User: This site on an HAD family hydrolase mixes greasy side chains with charged ones, mostly on helices. A binder has to cover the first kind without burying the second unpaired. How does this minibinder go about it?

Target sequence: MSLFSRGRGSPNTRSERTVNLSVLPFSAVLFDLDNTLLDREAGFELFCRELYRTNPVMSQSHSEEDAIALLHSWDQAGLASTPLVWETAINQWPGIFKDIDQAMIVFLEMFPALLVLDPRTRNMLEDFSDRGVRTGIVTNGGTPMQTAKIEESGLVALVDSYMISGSLGVRKPDPVIFQAALESIGAVARRTLFVGDNAEHDIVGASDVGMKGAWMSLSRPWPVEGTEPDFVLENVWDVRQLVFGEGATE

Starting binder: ILEELEANYRRFVSSTEGDAFRIFWKEFLALIERLSPDIRSKVLYLLVSDDEDIDDEEFLDRLAEIVSE

Folding the sequences together gives this model.
């Protein structure tokens, strides 16, 4: 049962709206989680620096920056298999963990707590809630890890709903997860902006179900030939300007 | 042990607020640590796997198969 994805967001209980939503470009925003609402890479780096600080076997053979670079290269911004990353680390530095089981348990427990929500992102989400703009999260990942990230960061209290692919049994860019997310916040695709960092999963996927897409470029070129995002962002809190269209420059 | 694992999984995936989530999450991980090494490794692989086509009920079915070995 994946009720988390659907029932976590409460009805809007904040103050009454002060803005007529019919005049805004968008009345709803759906967000990717990792490297969009949360800086996953910064959190992963914090985990790796703590690992380095507490394990002399790493500092005996590598500088901190070299060790961190290796771990990032193995992790591939979360695209690599978690067991493979830590098996590789144990092979590189025998003794950093008792075994792969310990490595996975430590990572599962510690990593989500290191994903601290930027105050500017929090302020953006609060502004949306105060003005009656509906929000939700749509994330690919296993239910336990993604639930932990949403809970530990406090995002659970800041968005109306969230959909985790592991909970639903389908993942982006499958139209089913996008449709479920739209339904969960009572939104229509044409009036909804999807914000994410993955060009194919997030932006092309959202476009295929009729949403506009704002791509978090993260200093990368757009990788999908023959397409382009509707918007390109450097910082997620700039979504305010797309939704409100005026003096939301700060 | 299987009953406890299933109950804790359902509790933390259905928790509504952070403090309750943390309690059930830590309890779930502690139960996993108590499994025999072979079973524990298989459960951990299932838990961290990026097999995003399985929902909570499929996860629990696979968990039951592994633990019942």
């Amino acid at each position: 049962m994946s009720l988390f994805s659907r029932g976590r967001g409460s009805p809007n209980t904040r103050s009454e709206r002060t803005v007529n939503l019919s005049v805004l470009p968008f009345s709803a925003v759906l967000f990717d989680l990792d490297n969009t609402l949360l800086d996953r890479e910064a959190g992963f780096e914090l985990f790796c620096r703590e690992l380095y600080r507490t394990n002399p076997v790493m500092s005996q053979s590598h500088s901190e920056e070299d060790a961190i670079a290796l771990l990032h290269s193995w992790d591939q911004a979360g695209l690599a298999s978690t067991p493979l990353v830590w098996e590789t680390a144990i092979n590189q530095w025998p003794g950093i963990f008792k075994d792969i089981d310990q490595a996975m348990i430590v990572f599962l427990e510690m990593f989500p707590a290191l994903l601290v929500l930027d105050p500017r992102t929090r302020n953006m989400l609060e502004d949306f809630s105060d003005r009656g703009v509906r929000t939700g999260i749509v994330t690919n990942g296993g239910t336990p890890m993604q639930t932990a990230k949403i809970e530990e960061s406090g995002l659970v209290a800041l968005v109306d709903s969230y959909m985790i692919s592991g909970s639903l049994g389908v993942r982006k860019p499958d139209p089913v997860i996008f449709q479920a997310a739209l339904e969960s916040i009572g939104a229509v695709a044409r009036r909804t902006l999807f914000v994410g960092d993955n060009a194919e999963h997030d932006i092309v996927g959202a476009s295929d179900v009729g949403m506009k897409g704002a791509w978090m470029s993260l200093s990368r070129p757009w990788p999908v030939e023959g397409t382009e995002p509707d918007f390109v962002l450097e910082n997620v809190w700039d979504v305010r300007q797309l939704v409100f269209g005026e003096g939301a420059t700060e | 042990i299987l009953e406890e694992l299933e109950a804790n999984y359902r509790r933390f995936v259905s928790s509504t607020e952070g403090d309750a989530f943390r309690i059930f999450w830590k309890e779930f991980l502690a139960l996993i640590e108590r499994l025999s090494p072979d079973i524990r490794s298989k459960v951990l692989y299932l838990l961290v796997s990026d097999d995003e086509d399985i929902d909570d009920e499929e996860f629990l079915d696979r968990l039951a198969e592994i633990v019942s070995e």

Advisor: The structures and effects on binding here all come from a prediction model, so they are informed guesses and not measurements.

The binder's first helix sets Phe12 and Val13 against the target's Pro144 and Thr143. Its second lays Phe21 across the target's Thr147, Ala148 and Glu151, and Trp25 on Leu108 and Pro144. Its third brings Leu44, Tyr45, Leu47 and Val48 to a largely nonpolar patch that includes the target's Pro83, Met104 and Leu108. Salt bridges link binder Arg22, Lys26 and Arg40 to target Glu152, Glu109 and Asp101, respectively.

User: What happens with Leu44→Val in the binder?

Advisor: The variant is less likely to bind than the starting design, by the model. Leu44, on the third helix, rests against the target's Asp101, Met104 and Ile105, and valine keeps those neighbours. It is a carbon shorter and branches next to the backbone, so it probably fills the space less snugly and suits the helix less well. Leucine stays.

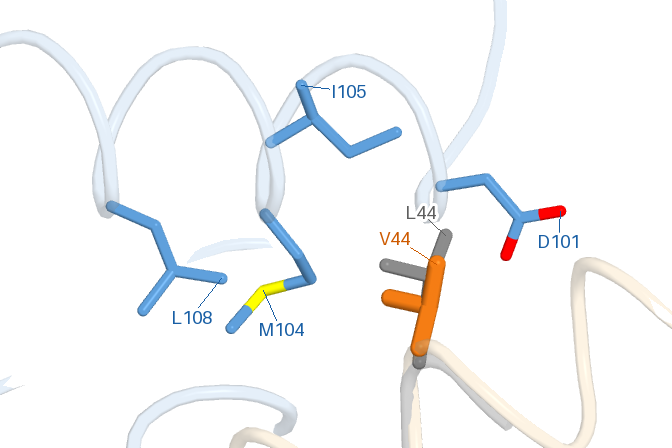
Leu44→Val beside target Asp101, Met104, Ile105 and Leu108, with the old side chain gray, the new one orange and the target's residues blue. The close-ups each come from a single predicted structure, whose polar contacts are dashed; the discussion ignores those that don't recur across predictions.

User: And Glu57→Asp?

Advisor: The prediction is essentially unchanged. Neither acid makes a lasting contact with the target from this spot on the fourth helix, and the charge is conserved. The starting design remains the best design so far.

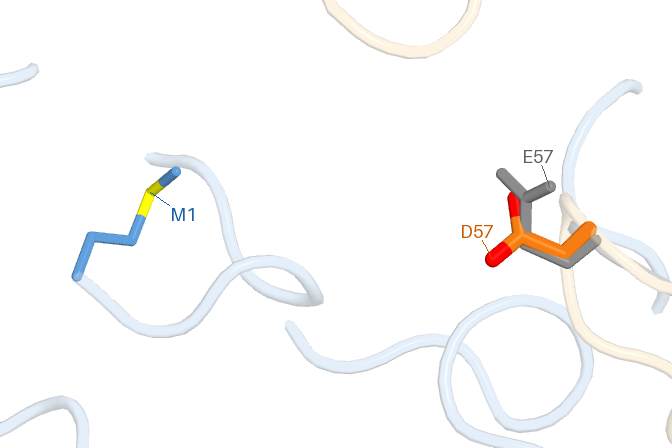
Glu57→Asp, drawn with the target's Met1.

User: What about Ser15→Val/Phe21→Asn?

Advisor: The modelled interface deteriorates. Loop position 15 only grazes the target's Glu151 with either side chain. Asn21 keeps contact with Glu151 and hydrogen-bonds to it, but gives up the ring's packing on Thr147 and Ala148. Binder Phe12 now reaches Thr147, and Trp25 bonds to the backbone of target Leu108. A polar bond may be poor payment for lost nonpolar cover, though the two substitutions cannot be judged separately. Neither is kept.

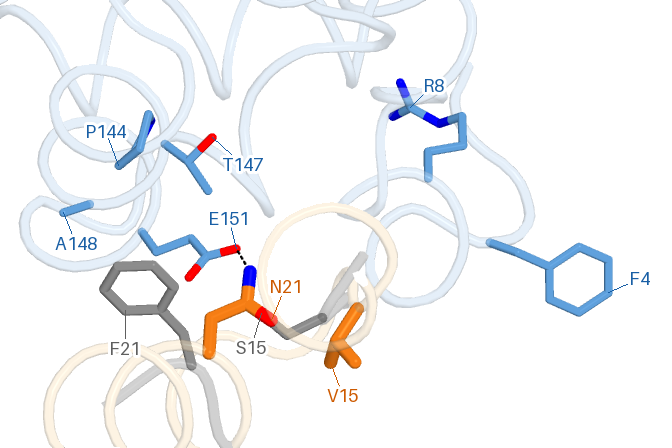
Ser15→Val/Phe21→Asn, with target Phe4, Arg8, Pro144, Thr147, Ala148 and Glu151.

User: How does Ser14→Ala fare?

Advisor: It scores level with the starting design. Position 14, on the first helix, has no stable partner on the target before or after. The hydrogen bond from binder Trp25 to the backbone of target Leu108 appears again, without evident benefit, and serine is retained.

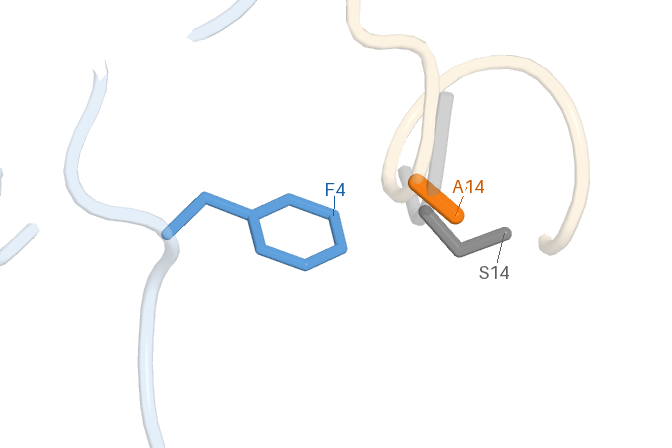
Ser14→Ala, shown with the target's Phe4.

User: What does Phe12→His/Asp53→Ser do?

Advisor: It comes out far behind in the prediction. Phe12 lies on the target's Pro144, whereas the more polar histidine finds no regular partner. Loop position 53 goes from brushing target Gly169 to brushing Arg171. The binder also shifts: Trp25 leaves Pro144 as Phe24 moves onto it, and Phe21 leaves Thr147 and Glu151. Aromatic rings stack well on proline, so losing Phe12 is a plausible cause, but the missing charge at 53 could contribute. Both substitutions are dropped.

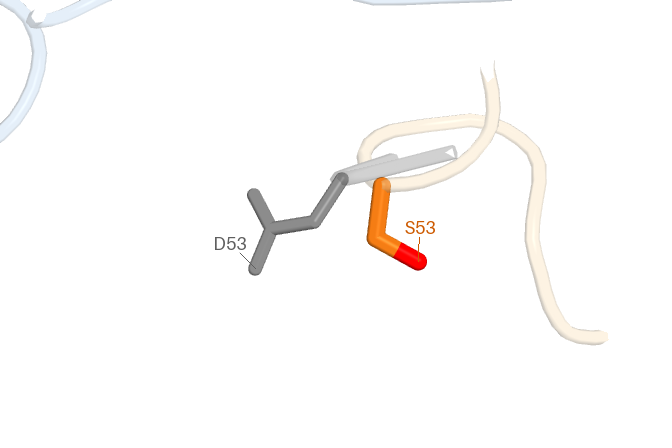
Asp53→Ser, with the old binder laid onto the new pose and no target residue close enough to draw.

User: And Thr16→Ser/Asp56→Phe?

Advisor: By the model, this variant is much less likely to bind. Loop residue Thr16 skims the target's Glu151, and serine loses that touch. Asp56, on the fourth helix, sits at the edge of target Thr143, Gly166 and Ser167, and phenylalanine only skims the last two. Such faint contacts hardly explain so large a fall, although a bulky ring may be unwelcome by this small, polar stretch. The starting design stands.

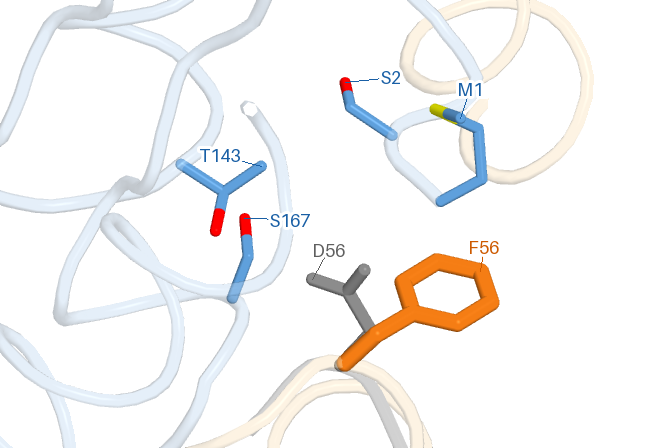
Asp56→Phe, with target Met1, Ser2, Thr143 and Ser167.

User: What about Thr16→Val alone?

Advisor: The model sees little difference. Valine has threonine's shape without the hydroxyl, and it brushes the target's Val156 as well as Glu151. That hydroxyl seems dispensable, but the swap brings no gain and is not adopted.

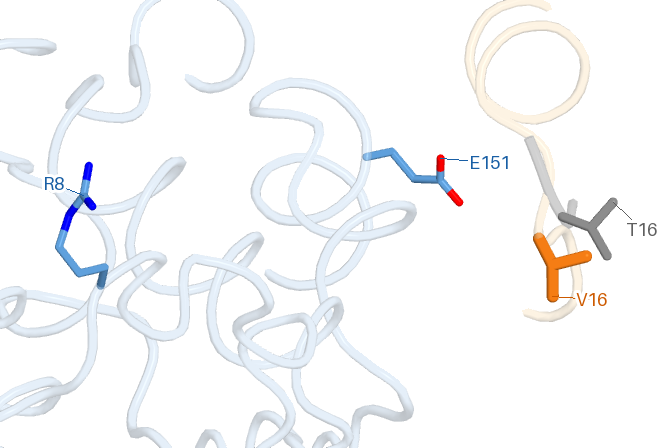
Thr16→Val near the target's Arg8 and Glu151.

User: How does Tyr9→Phe/Leu29→Pro turn out?

Advisor: The modelled interface deteriorates sharply. On the first helix, Tyr9 lightly touches the target's Thr143 and Pro144, and phenylalanine settles onto Pro144. On the second, Leu29 leans on target Glu109, while proline makes no steady contact. The binder moves, its Phe12 and Ala20 find new partners, Phe21 slips off target Thr147 and Glu151, and Arg22 loses its salt bridge to Glu152. Proline lacks the backbone NH that a helix needs, which makes it the likelier culprit, though it is not tested alone. The pair is discarded.

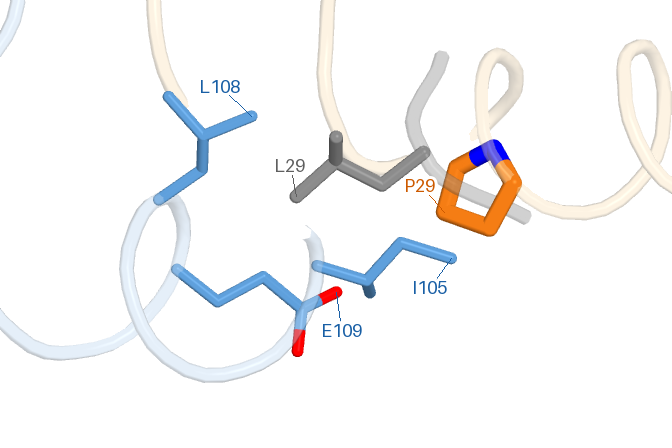
Leu29→Pro, with target Ile105, Leu108 and Glu109.

User: What comes of Glu27→Asp/Val48→Phe?

Advisor: This variant scores above the starting design. Position 27, on the second helix, stays clear of the interface with either acid. Val48 sits against the target's Thr82, Pro83, Met104 and Leu108, and phenylalanine keeps these while reaching Phe107 and Met145. Elsewhere, binder Trp25 gains target Ala148 and Asp56 settles on Ser167, while Leu47 lets go of Leu108.

The natural inference is that the ring fills a hydrophobic hollow that valine leaves partly empty, though no variant separates it from Asp27. Both substitutions are carried forward in the best design so far.

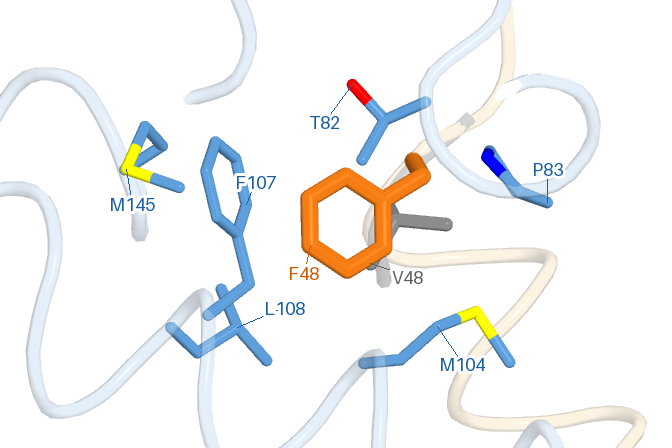
Val48→Phe among target Thr82, Pro83, Met104, Phe107, Leu108 and Met145.

User: On that background, what does Glu33→Val do?

Advisor: It ties with the best design so far in the prediction. Glu33, on the second helix, lies against the target's Ile105, and so does valine. A nonpolar side chain looks a better match for isoleucine, but the carbons of glutamate may already do that job. Glu33 stays.

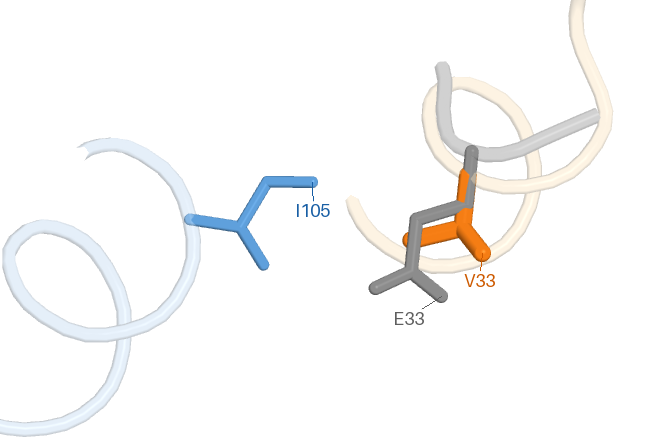
Glu33→Val next to the target's Ile105.

User: And Glu33→Arg?

Advisor: Again the modelled interface is about as good as before. Arginine keeps the contact with target Ile105 and adds a salt bridge to Glu109. A salt bridge near solvent often earns little, because both charges are already well served by water. With acidic, nonpolar and basic side chains faring alike, the position looks tolerant, and it is left as it is.

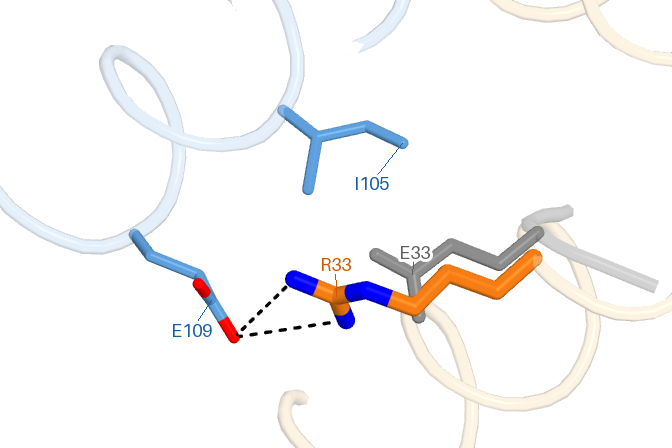
Glu33→Arg with the target's Ile105 and Glu109.

User: What about Glu52→Asn?

Advisor: The predicted chance of binding hardly moves. Glu52, in the loop after the third helix, just reaches the target's Arg171, and the shorter, neutral asparagine has no steady contact. That glancing encounter of charges seems to count for little. The substitution is not kept.

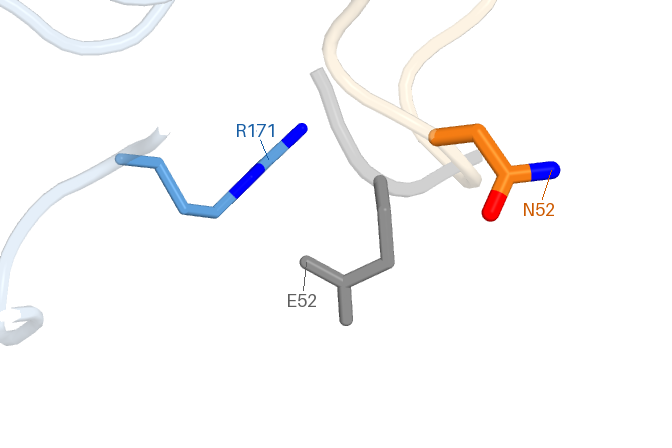
Glu52→Asn and the target's Arg171.

User: How does Phe21→Ile/Ser41→Val do?

Advisor: It scores far below the best design so far. Isoleucine keeps the ring's target partners, Thr147, Ala148 and Glu151, and adds Pro144. On the third helix, Val41 trades serine's hydrogen bond to target Asp101 for packing on Ile100. Binder Phe12 and Phe24 gain contacts, while Glu33 and Asp56 lose theirs.

A longer list of neighbours need not mean a better fit. Isoleucine lacks the flat face of a ring, and valine cannot satisfy a carboxylate, so either or both could be responsible. Both are set aside.

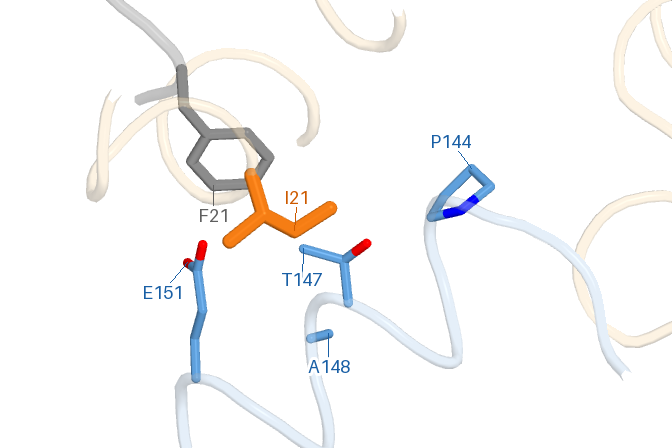
Phe21→Ile with target Pro144, Thr147, Ala148 and Glu151, the old binder laid onto the new pose.

User: And Asp50→Glu?

Advisor: It comes out even in the prediction. Loop residue Asp50 grazes the target's Ser81, whereas the glutamate variant has a hydrogen bond to target Arg171 that involves backbone. A bond from a loop may cost as much in lost flexibility as it returns. Asp50 remains.

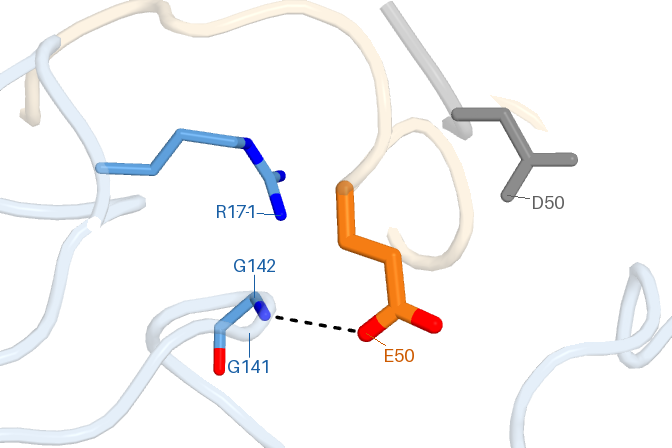
Asp50→Glu with target Gly141, Gly142 and Arg171, the old binder laid onto the new pose.

User: What happens with Tyr9→Arg?

Advisor: The variant is far less likely to bind, by the model. In the best design so far, Tyr9 rests on the target's Pro144. With arginine, the model cannot place the binder reliably, so there are no new contacts to interpret. The ring may be needed to cover the proline or to brace the binder's own helices, jobs that a flexible, charged chain would do poorly. Tyrosine stays.

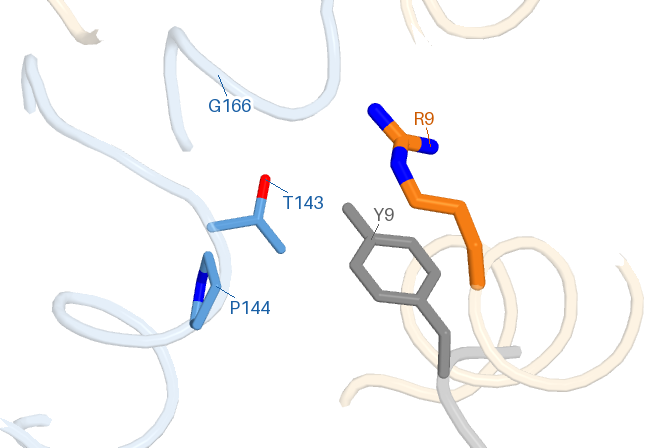
Tyr9→Arg, with target Thr143, Pro144 and Gly166.

User: What about Phe21→Ala/Pro37→Phe?

Advisor: The modelled interface deteriorates greatly. Ala21 still touches the target's Thr147 and Ala148 and has a backbone hydrogen bond with Glu151, but a methyl group covers much less than a ring. On the third helix, Pro37 barely reaches target Asp101, and phenylalanine presses against it. Binder Phe12 and Ala20 gain contacts, while Val13 leaves target Thr143, Trp25 leaves Ala148 and Arg22 loses its salt bridge.

Every variant that replaces Phe21 falls behind, which suggests that the ring matters. Each carries another substitution, however, and here crowding an acid with a greasy ring could also hurt. Neither substitution is kept.

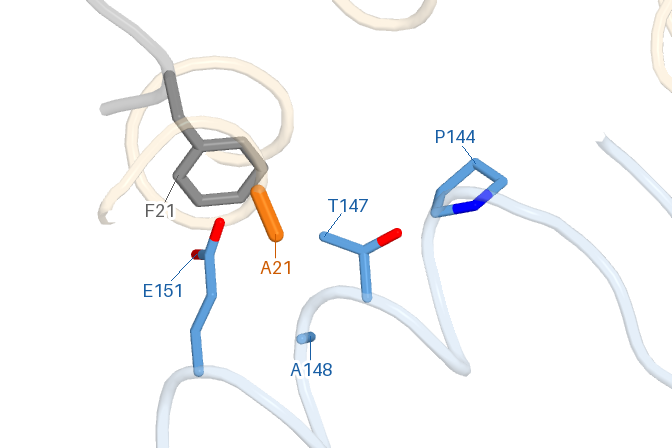
Phe21→Ala with target Pro144, Thr147, Ala148 and Glu151, the old binder laid onto the new pose.

User: And Ile1→Val?

Advisor: It comes out ahead in the prediction and is kept. The binder's first residue has no lasting contact with the target in either form. Farther away, binder Phe12 gains target Thr143 and Thr147 and Ala20 forms a backbone hydrogen bond with Glu151, while Val13 leaves Thr143 and Phe21 stops packing on Thr147 and Glu151. Similar rearrangements appear in variants that fall behind, so the contacts do not explain this gain.

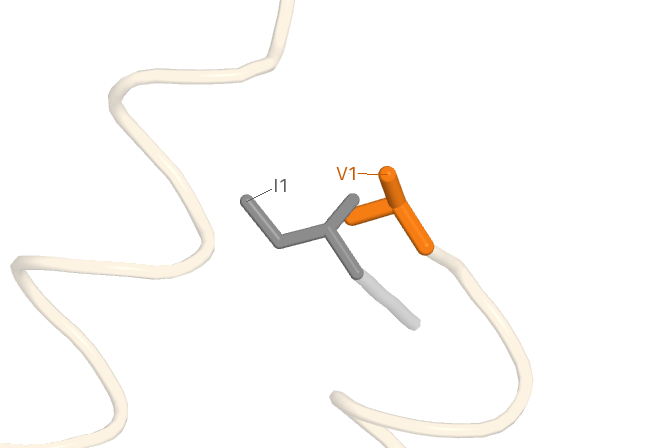
Ile1→Val, with no target residue close enough to draw.

User: Which design is best overall?

Advisor: The one carrying Ile1→Val/Glu27→Asp/Val48→Phe. It scores far above the start, and its interface is predicted with confidence.

Final binder: VLEELEANYRRFVSSTEGDAFRIFWKDFLALIERLSPDIRSKVLYLLFSDDEDIDDEEFLDRLAEIVSE

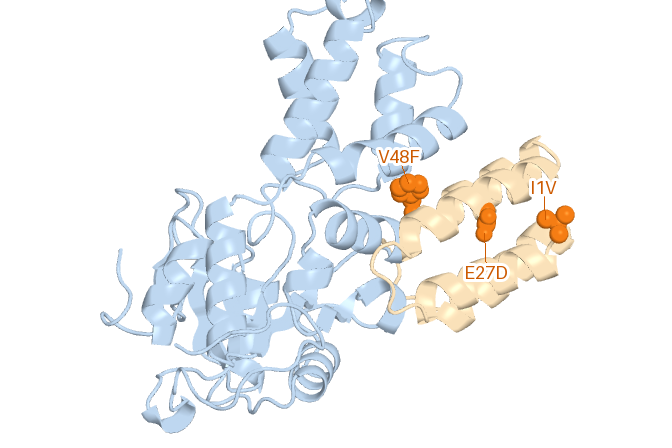
The whole final complex, with the target pale blue, the binder pale orange and the side chains that differ from the start as orange spheres.

User: So what does this target want from a binder?

Advisor: The predictions favor large nonpolar side chains on two neighbouring patches. On one, binder Phe48 covers the target's Thr82, Pro83, Met104 and Leu108, flanked by Leu44 and Tyr45, with Trp25 on Leu108 and Ile105 and Leu29 on Ile105. On the other, around target Pro144, they favor aromatic rings at binder positions 9, 12 and 21, though the evidence for 12 and 21 comes from paired substitutions.

Polar groups border these patches in the final model. Binder Ser41 hydrogen-bonds to target Asp101, Tyr45 to Glu87 and Trp25 to Glu109, while Ala20 and Phe21 make backbone bonds with Glu151. Binder Asp53 pairs with target Arg171, and Asp56 rests on Ser167. Extra polar bonds from binder positions 33 and 50 bring no predicted gain.

The predictions argue against shortening Leu44 to valine or putting arginine at position 9. Less directly, they argue against removing the rings at 12 and 21, placing proline within the second helix, and setting greasy side chains against the target's Asp101 or Ser167 from positions 37, 41 or 56.